# Fitting a nanobody to a glycoside hydrolase family 95-like protein

How does a binder grip a surface where charged and polar side chains are mixed with hydrophobic ones? Covering hydrocarbon is generally favorable, but covering a polar group costs it its water, and that loss needs repaying. This site, made of strands and loops, poses that problem. The target is a glycoside hydrolase family 95-like protein from Bacteroidota, possibly a single domain of it, and the binder is a 118-residue nanobody. Every structure and binding effect described here is a computational prediction, not a measurement.

Target sequence: MLLQSNGKDAVIRFLPALPSAEQWSKGKVTGMRARNGFTVDFEWDRGTLKKAQLKAGIDGICQLVLPLGMIILDENGKHLEIQYINNGVVKFNTFKGKLYQLVSRV

Starting nanobody: QVQLVESGGGLVRPGGSLRLSCAASGSIVSDLIMGWYRQAPGKQRELVARILLVGGTVYADSVKGRFTISRDNAKNAVYLQMNSLKPEDTAVYYCNARDVLRGGVDYWGQGTQVTVSS

Structure prediction before any mutation:
């Protein structure tokens, strides 16, 4: 399972059960559907998330587990206001048709 | 230091097509938010199209359905395919790169003129 969003509060989780085999250490997936109207594209390398993109299909709220060392940007590359919940979960407002990016802090 | 060089501008009749190219050096285009902006005489520079890190695209409403931004990682370049050109598309077109990991620093090319005229 590369993407999960069927848990409590529809929290999006990246790579919750990525196979440990070498042929799965790196990959890219596009067009994955998540609950609350999100379409998700993402890439991973060495078993960890490298970058992701979410497209909001409706106005609402996104909750996701933000991997350590990553930040969330809007489609202009600007920081957005996020709320830190617990256990690595963050929460932010989303607007229909807009794109949001997860990128690594270097 | 990122450097951007635009090409492909020119004179074209209404309804015609042009393909702009932006060659980048000093960084990999897939690590940057890449975009095309344009500026007509007496107007402010405006966003035309943007391609995000994973490949999502954003377009100005005035060009949706007519223009397509794309990225070629092997050539370290981005392109703007402009179809169904109108006189209102006449402007200097600039390639932009935004390095979000370096504080959102913007890099600009020198621009290429596009003129849509009878």
């Amino acid at each position: 399972m590369l993407l999960q969003s069927n848990g409590k509060d529809a929290v999006i989780r990246f790579l919750p059960a990525l196979p440990s085999a070498e042929q799965w250490s790196k990959g890219k997936v596009t067009g994955m559907r998540a609950r609350n109207g999100f379409t998700v594209d993402f890439e991973w390398d060495r078993g960890t998330l490298k970058k992701a993109q979410l497209k909001a299909g409706i106005d609402g709220i996104c909750q996701l587990v933000l991997p350590l060392g990553m930040i969330i940007l809007d489609e202009n590359g600007k920081h957005l206001e996020i709320q830190y919940i617990n256990n690595g979960v963050v929460k932010f407002n989303t607007f229909k048709g807009k794109l949001y990016q997860l990128v690594s802090r270097v | 230091q990122v450097q951007l060089v635009e090409s492909g501008g020119g004179l074209v009749r209404p309804g015609g097509s042009l393909r702009l190219s932006c060659a980048a050096s000093g960084s990999i285009v897939s690590d940057l938010i890449m975009g095309w902006y344009r500026q007509a005489p007496g107007k402010q520079r405006e966003l035309v199209a943007r391609i995000l890190l994973v490949g999502g695209t954003v377009y100005a409403d005035s060009v949706k359905g007519r223009f397509t931004i794309s990225r070629d990682n092997a050539k370290n370049a981005v392109y703007l395919q402009m179809n169904s050109l109108k006189p209102e598309d006449t402007a200097v077109y600039y390639c932009n790169a935004r390095d979000v990991l370096r504080g959102g620093v913007d890099y600009w090319g020198q621009g290429t003129q596009v003129t849509v005229s009878s």

Numbering runs sequentially along each chain and follows no antibody scheme. At the start, the nanobody's CDR2 loop lies against the target's strands around Lys51, Gln53 and Gln101 and also reaches the loop at Glu75 and Asn76. CDR3 meets target Leu73, Asn76 and Gly77, while Ser30 in CDR1 makes a backbone hydrogen bond to target Lys51.

Each mutant is built on the baseline, the best design so far, and compared with it. All replacements are in the nanobody.

## 1. Ile33Leu/Leu53Tyr

Ile33, in CDR1, only grazes target Asn76, Gly77 and Gln101. Leu53, in CDR2, rests on target Val103 and makes backbone hydrogen bonds to Lys51 and Gln101.

The double mutant ranks lower, so the starting design remains the baseline. Leu33 settles against target Asn76, and Tyr53 lies on Gln101 and Val103, keeping the bond to Gln101 but losing the one to Lys51. The bulky ring may shift the loop, although either replacement could be responsible.

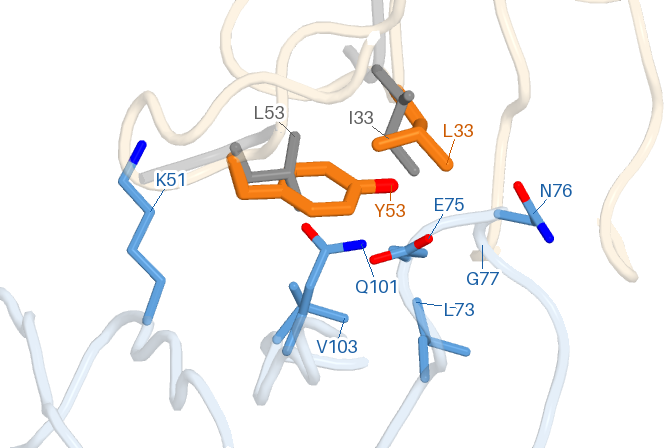
Ile33Leu/Leu53Tyr near target Lys51, Asn76, Gln101 and Val103, with old side chains in gray, new ones in orange and target residues in blue. Here and below, any dashes link polar atoms that lie close in one sampled model; the text counts only contacts that most of the models share.

## 2. Val54Leu

Val54, in CDR2, sits against target Asp41, Lys51, Ala52 and Gln53.

Computed binding goes up, and this mutant becomes the baseline. Leu54 keeps those partners and also reaches target Glu43. Elsewhere, binder Leu101 comes to rest on target Val103, while binder Leu53 loses its backbone bond to Lys51. Polar residues such as lysine and glutamine have hydrocarbon stems, and the longer leucine probably covers these better.

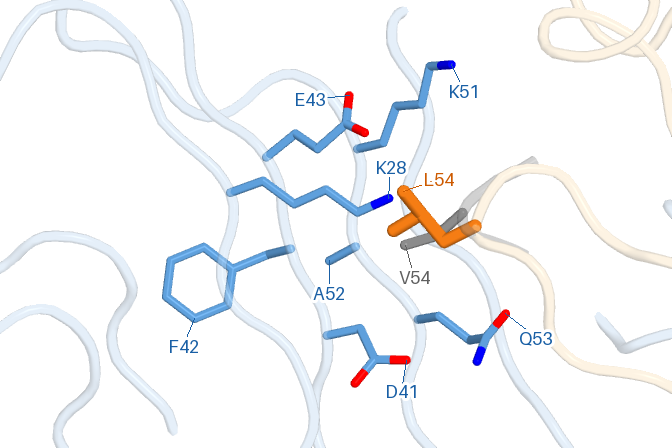
Val54Leu among target Asp41, Glu43, Lys51, Ala52 and Gln53.

## 3. Leu52Asp

Leu52, also in CDR2, touches target Glu75, Leu99 and Gln101.

The calculation strongly disfavors aspartate, and leucine stays. No reliable bound arrangement emerges, so there are no new contacts to read. A likely explanation is that the replacement removes hydrophobic cover from target Leu99 while bringing a negative charge close to Glu75.

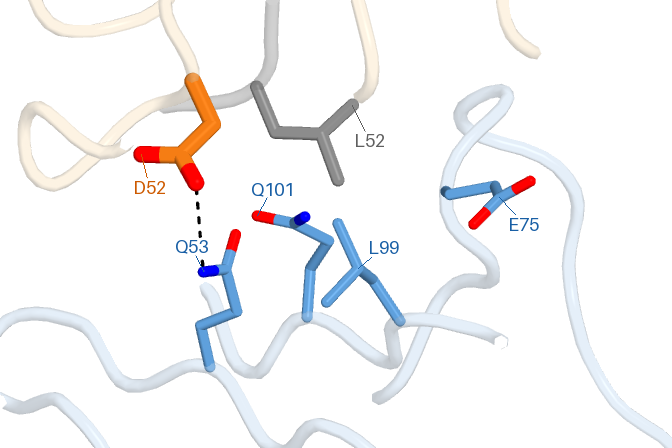
Leu52Asp with target Glu75, Leu99 and Gln101.

## 4. Leu52Ser/Val58Arg

This pair replaces Leu52, with its contacts to target Glu75, Leu99 and Gln101, and Val58, a CDR2 residue that leans on Glu75.

The mutant is a far poorer predicted binder and is dropped. Its position on the target is uncertain. Arginine could in principle pair with Glu75, but any such benefit fails to rescue the design. Serine may be too small and polar to stand in for leucine, though the two effects cannot be separated.

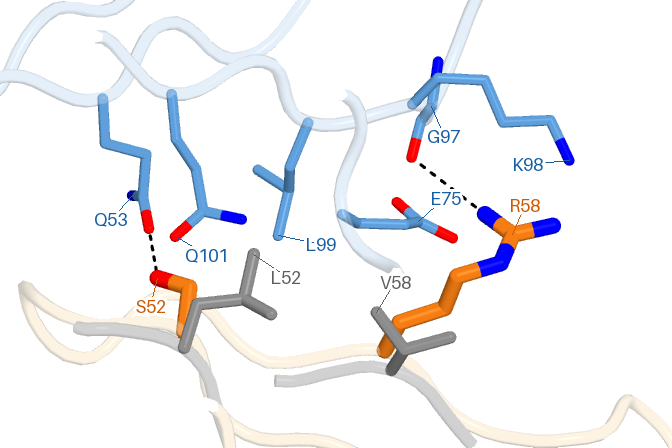
Leu52Ser/Val58Arg near target Glu75, Leu99 and Gln101.

## 5. Leu52His

Histidine now takes the place of Leu52 beside target Glu75, Leu99 and Gln101.

It ranks far lower, leaving the baseline unchanged, and the model cannot place the nanobody with confidence. Histidine has bulk and is usually neutral, so small size or negative charge cannot explain every loss here. Aspartate, serine and histidine are all more polar than leucine, which suggests a need for an aliphatic side chain.

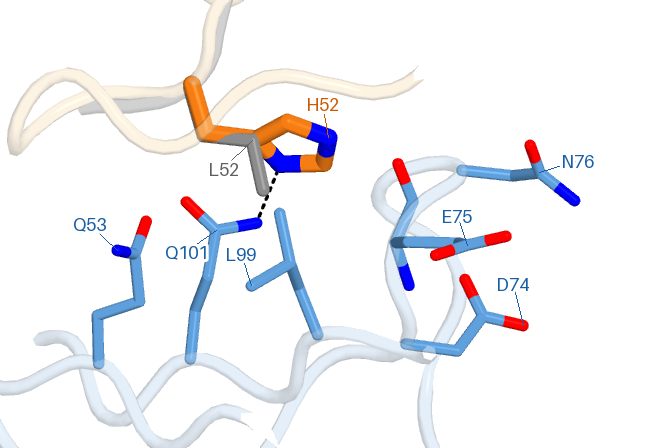
Leu52His with target Glu75, Asn76, Leu99 and Gln101.

## 6. Arg50Ser

Arg50, in CDR2, hydrogen-bonds to the backbone of target Glu75 and to Asn76, and also lies against Asn76.

Serine is favored by the calculation and is carried forward with Leu54. Ser50 merely brushes target Glu75. Binder Leu53 now presses against target Lys51 and gives up its backbone bond to Gln101. The contacts do not readily explain the gain. Perhaps arginine's bonds did not repay the cost of confining a long, charged side chain.

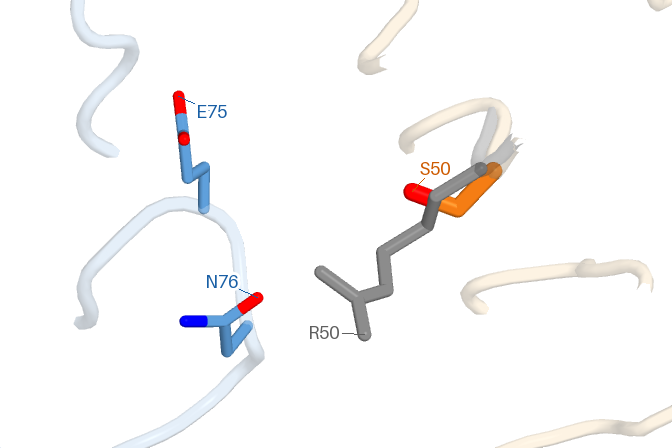
Arg50Ser beside target Glu75 and Asn76.

## 7. Leu54Val

Leu54 spans target Asp41, Glu43, Lys51, Ala52 and Gln53. This replacement restores the original valine alongside Ser50.

Computed binding goes down, so Leu54 is retained. Valine no longer reaches Glu43. Binder Leu53 recovers its backbone bonds to target Lys51 and Gln101 but stops packing against Lys51, and a salt bridge that the baseline has between binder Asp31 and target Lys51 disappears. With either residue at position 50, leucine's fit appears to matter more than those backbone bonds.

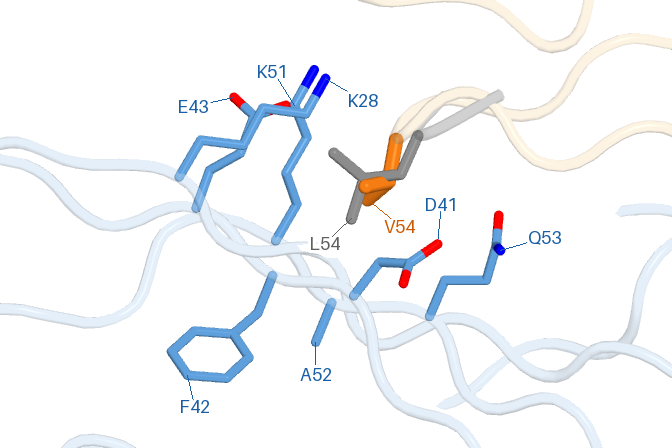
Leu54Val among target Asp41, Glu43, Lys51, Ala52 and Gln53.

## 8. Leu101Ala

Binder Leu101, in CDR3, rests on target Val103.

The ranking is essentially unchanged, and the baseline keeps leucine. Ala101 trades the Val103 contact for a hydrogen bond between its backbone and that of target Val106. Either the exchange is about even or the leucine contributes little.

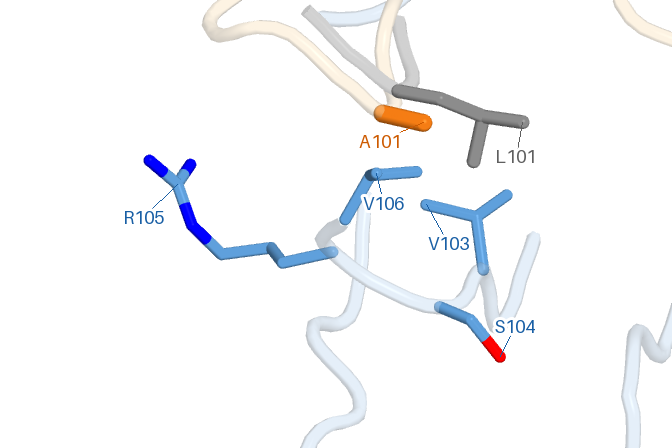
Leu101Ala near target Val103, Ser104, Arg105 and Val106.

## 9. Leu54Glu

Glutamate replaces Leu54 where it meets target Asp41, Glu43, Lys51, Ala52 and Gln53.

This mutant is strongly disfavored and is not kept. The calculation finds no convincing complex. Although target Lys51 might offer a salt bridge, the new carboxylate would also have to shed water near the acidic Asp41 and Glu43, probably a costly exchange for a hydrophobic contact.

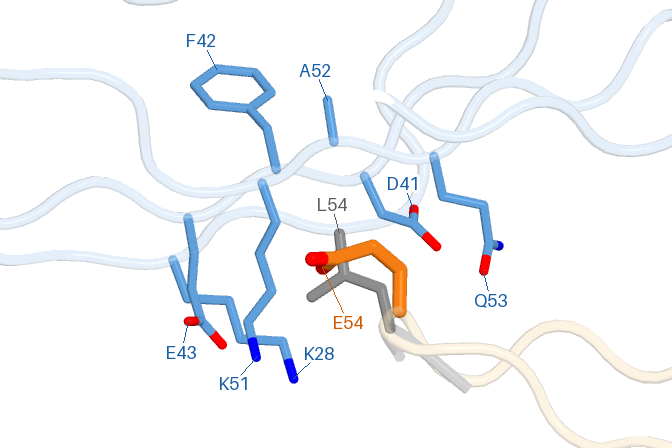
Leu54Glu laid onto the earlier design's pose, with target Asp41, Glu43, Lys51 and Gln53.

## 10. Leu53Ile

In the current baseline, Leu53 lies against target Lys51.

Its isomer ranks far lower, so leucine remains. Yet Ile53 keeps that contact and adds a backbone bond to target Gln101, while binder Leu101 gains a contact with target Val106. These contacts do not account for the drop. Isoleucine branches at the beta carbon, next to the backbone, and may strain the loop.

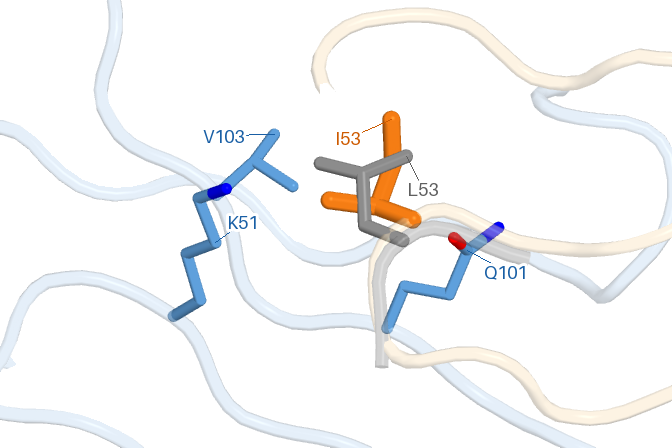
Leu53Ile with target Lys51, Gln101 and Val103.

## 11. Arg102Gln

Arg102, in CDR3, makes only glancing contact with target Val106.

Computed binding holds about level, and the replacement is not adopted. Gln102 has no persistent partner on the target. The position appears peripheral in this baseline, with little depending on its charge.

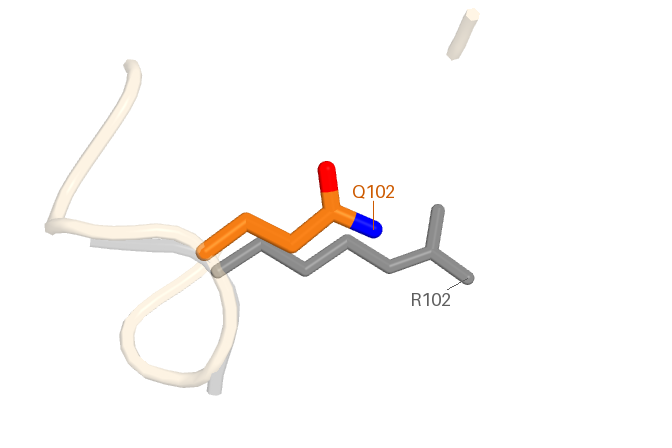
Arg102Gln, with no target residue close enough to be drawn.

## 12. Leu54Trp

Tryptophan puts a large aromatic ring system where Leu54 touches target Asp41, Glu43, Lys51, Ala52 and Gln53.

The result is a much poorer predicted binder, and Leu54 stays. No dependable binding geometry is found. Hydrophobicity alone seems insufficient, since the rigid indole is probably too large for the space that leucine fills.

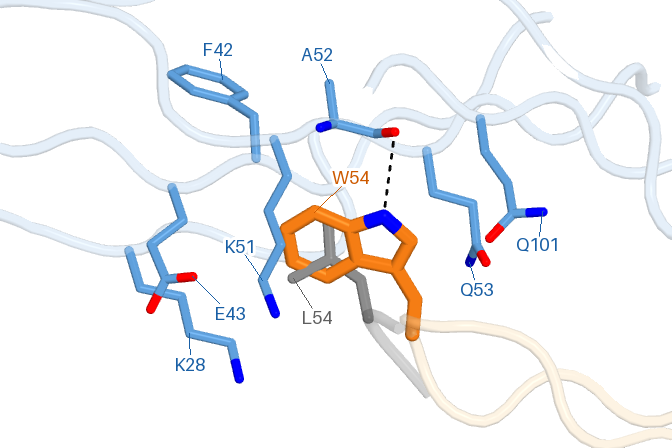
Leu54Trp near target Glu43, Lys51, Ala52 and Gln53.

## 13. Leu53Val/Gly56Asp

Leu53 contacts target Lys51, and Gly56, further along CDR2, makes a backbone hydrogen bond to target Gln53.

Computed binding falls sharply, and neither replacement is kept. The predicted complex is too uncertain to interpret. Valine shares isoleucine's beta branch, while aspartate adds bulk and charge where glycine has no side chain. Either could upset the loop.

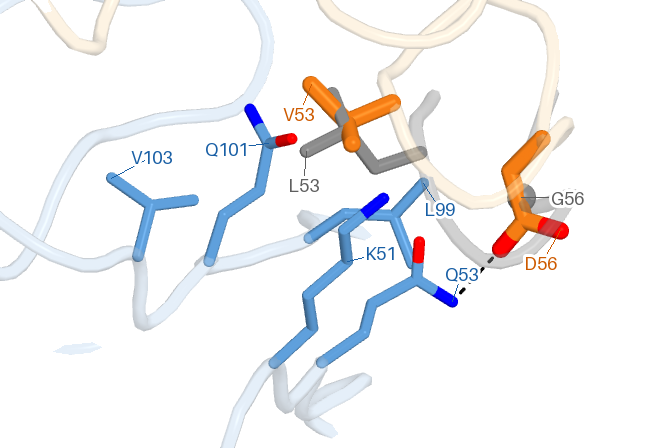
Leu53Val/Gly56Asp with target Lys51, Gln53, Leu99 and Gln101.

## 14. Gly56Ile/Thr57Val

Gly56 supplies the backbone bond to target Gln53, and its neighbor Thr57 just skims target Leu99.

The pair ranks far below the baseline and is discarded, with no well-defined placement on the target. Both mutants that replace Gly56 fare poorly, hinting that close approach or an unusual backbone shape requires glycine. Each carries another replacement, however, so this remains tentative.

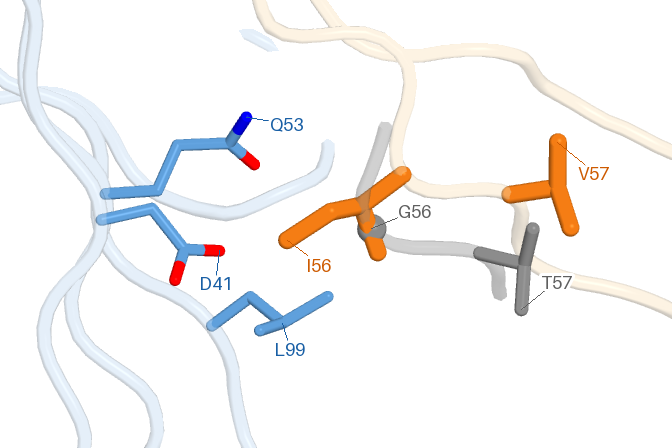
Gly56Ile/Thr57Val near target Asp41, Gln53 and Leu99.

## 15. Leu54Asn

Asparagine, roughly similar to leucine in shape, replaces Leu54 against target Asp41, Glu43, Lys51, Ala52 and Gln53.

The calculation heavily disfavors it, and the baseline stands. Again no trustworthy complex forms. Because asparagine is neutral, charge repulsion cannot be the whole story at this position. Despite its polar surroundings, the spot seems to call for hydrocarbon.

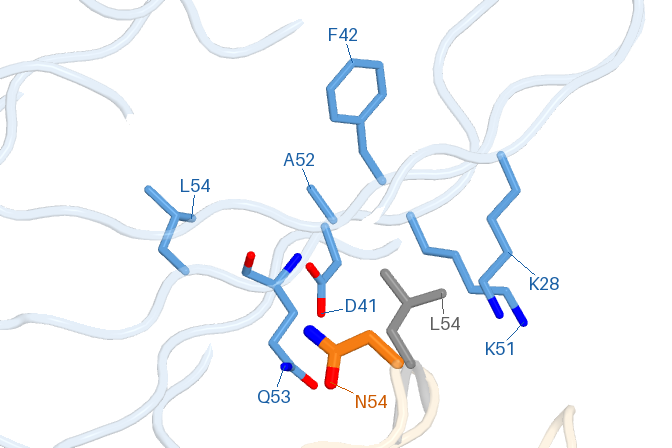
Leu54Asn laid onto the earlier design's pose, with target Asp41, Lys51, Ala52 and Gln53.

## 16. Leu54Ile

Isoleucine matches the size of Leu54 but presents a different shape to leucine's partners, target Asp41, Glu43, Lys51, Ala52 and Gln53.

It ranks lower and is not carried forward. Ile54 touches target Phe42 in place of Glu43 and keeps the other partners, while binder Asp31 loses its salt bridge to target Lys51. As with valine, an aliphatic side chain preserves the modelled complex, but branching near the backbone seems to fit less well.

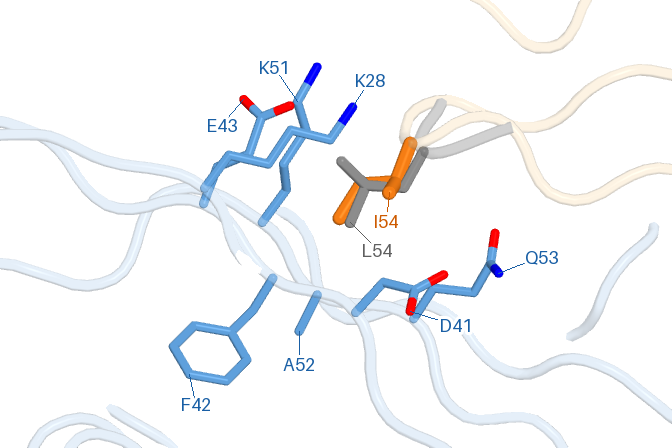
Leu54Ile among target Asp41, Phe42, Glu43, Lys51, Ala52 and Gln53.

## 17. Ile33Gln/Leu101Arg

Ile33 lightly touches target Glu75, Asn76, Gly77 and Gln101, while binder Leu101 rests on target Val103.

Together the replacements give a better predicted binder, which becomes the baseline. Gln33 hydrogen-bonds to target Gln101 and to the backbone of Glu75. Arg101 lies along target Val103, Ser104 and Val106, bonds to the backbone of Ser104, and pairs its own backbone with that of Val106. Elsewhere, binder Asp31, Leu52 and Leu54 lose their contacts with target Lys51, Glu75 and Glu43, respectively.

Glutamine plausibly satisfies polar groups that isoleucine could not, and arginine offers both a hydrocarbon stem and a hydrogen-bonding tip. Neither is tested alone, so the credit belongs to the pair.

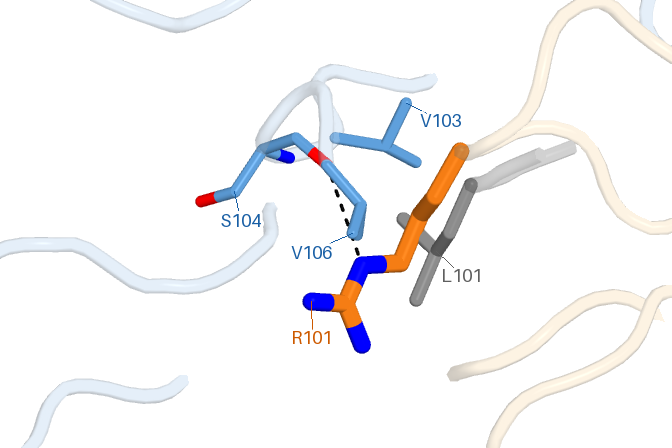
Leu101Arg with target Val103, Ser104 and Val106.

## What this target wants from a binder

The best design carries Ile33Gln/Arg50Ser/Val54Leu/Leu101Arg. It ranks far higher than the starting nanobody, and its interface is predicted with confidence.

Final nanobody: QVQLVESGGGLVRPGGSLRLSCAASGSIVSDLQMGWYRQAPGKQRELVASILLLGGTVYADSVKGRFTISRDNAKNAVYLQMNSLKPEDTAVYYCNARDVRRGGVDYWGQGTQVTVSS

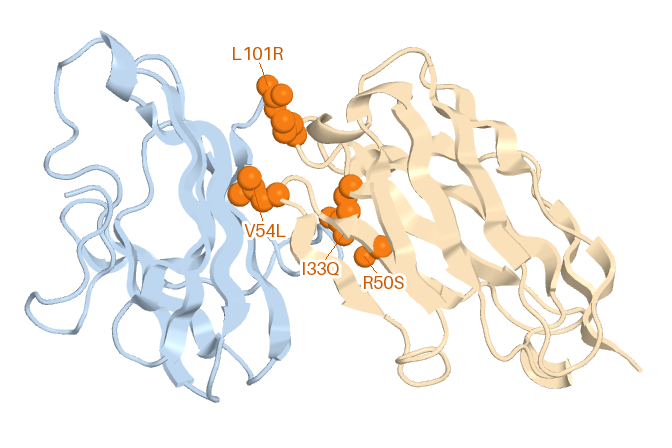
The final complex, with the target in pale blue, the binder in pale orange and side chains that differ from the start as orange spheres.

The predictions favor an interface built on a run of CDR2 leucines: Leu52 against target Leu99 and Gln101, Leu53 against Lys51, and Leu54 against Asp41, Lys51, Ala52 and Gln53. Binder Gly56, with its backbone bond to target Gln53, also looks worth keeping, and at position 50 small serine is preferred to arginine.

Around this core, the calculation favors Gln33 and Arg101 in combination, polar side chains that can reach the target's backbone. Position 102 tolerates glutamine in the baseline tested, although Arg102 ends up against target Val106. Binder Val100 covers target Leu73, Gly77 and Val103, and Arg98 bonds to the backbone of Asn76 despite the like charge of nearby Lys78, but neither is varied.

The predictions argue against polar or charged side chains at binder positions 52 and 54, beta branching at 53 and 54, and a large ring at 54. On this polar-looking surface, they favor well-shaped hydrocarbon at the center and hydrogen bonding around it.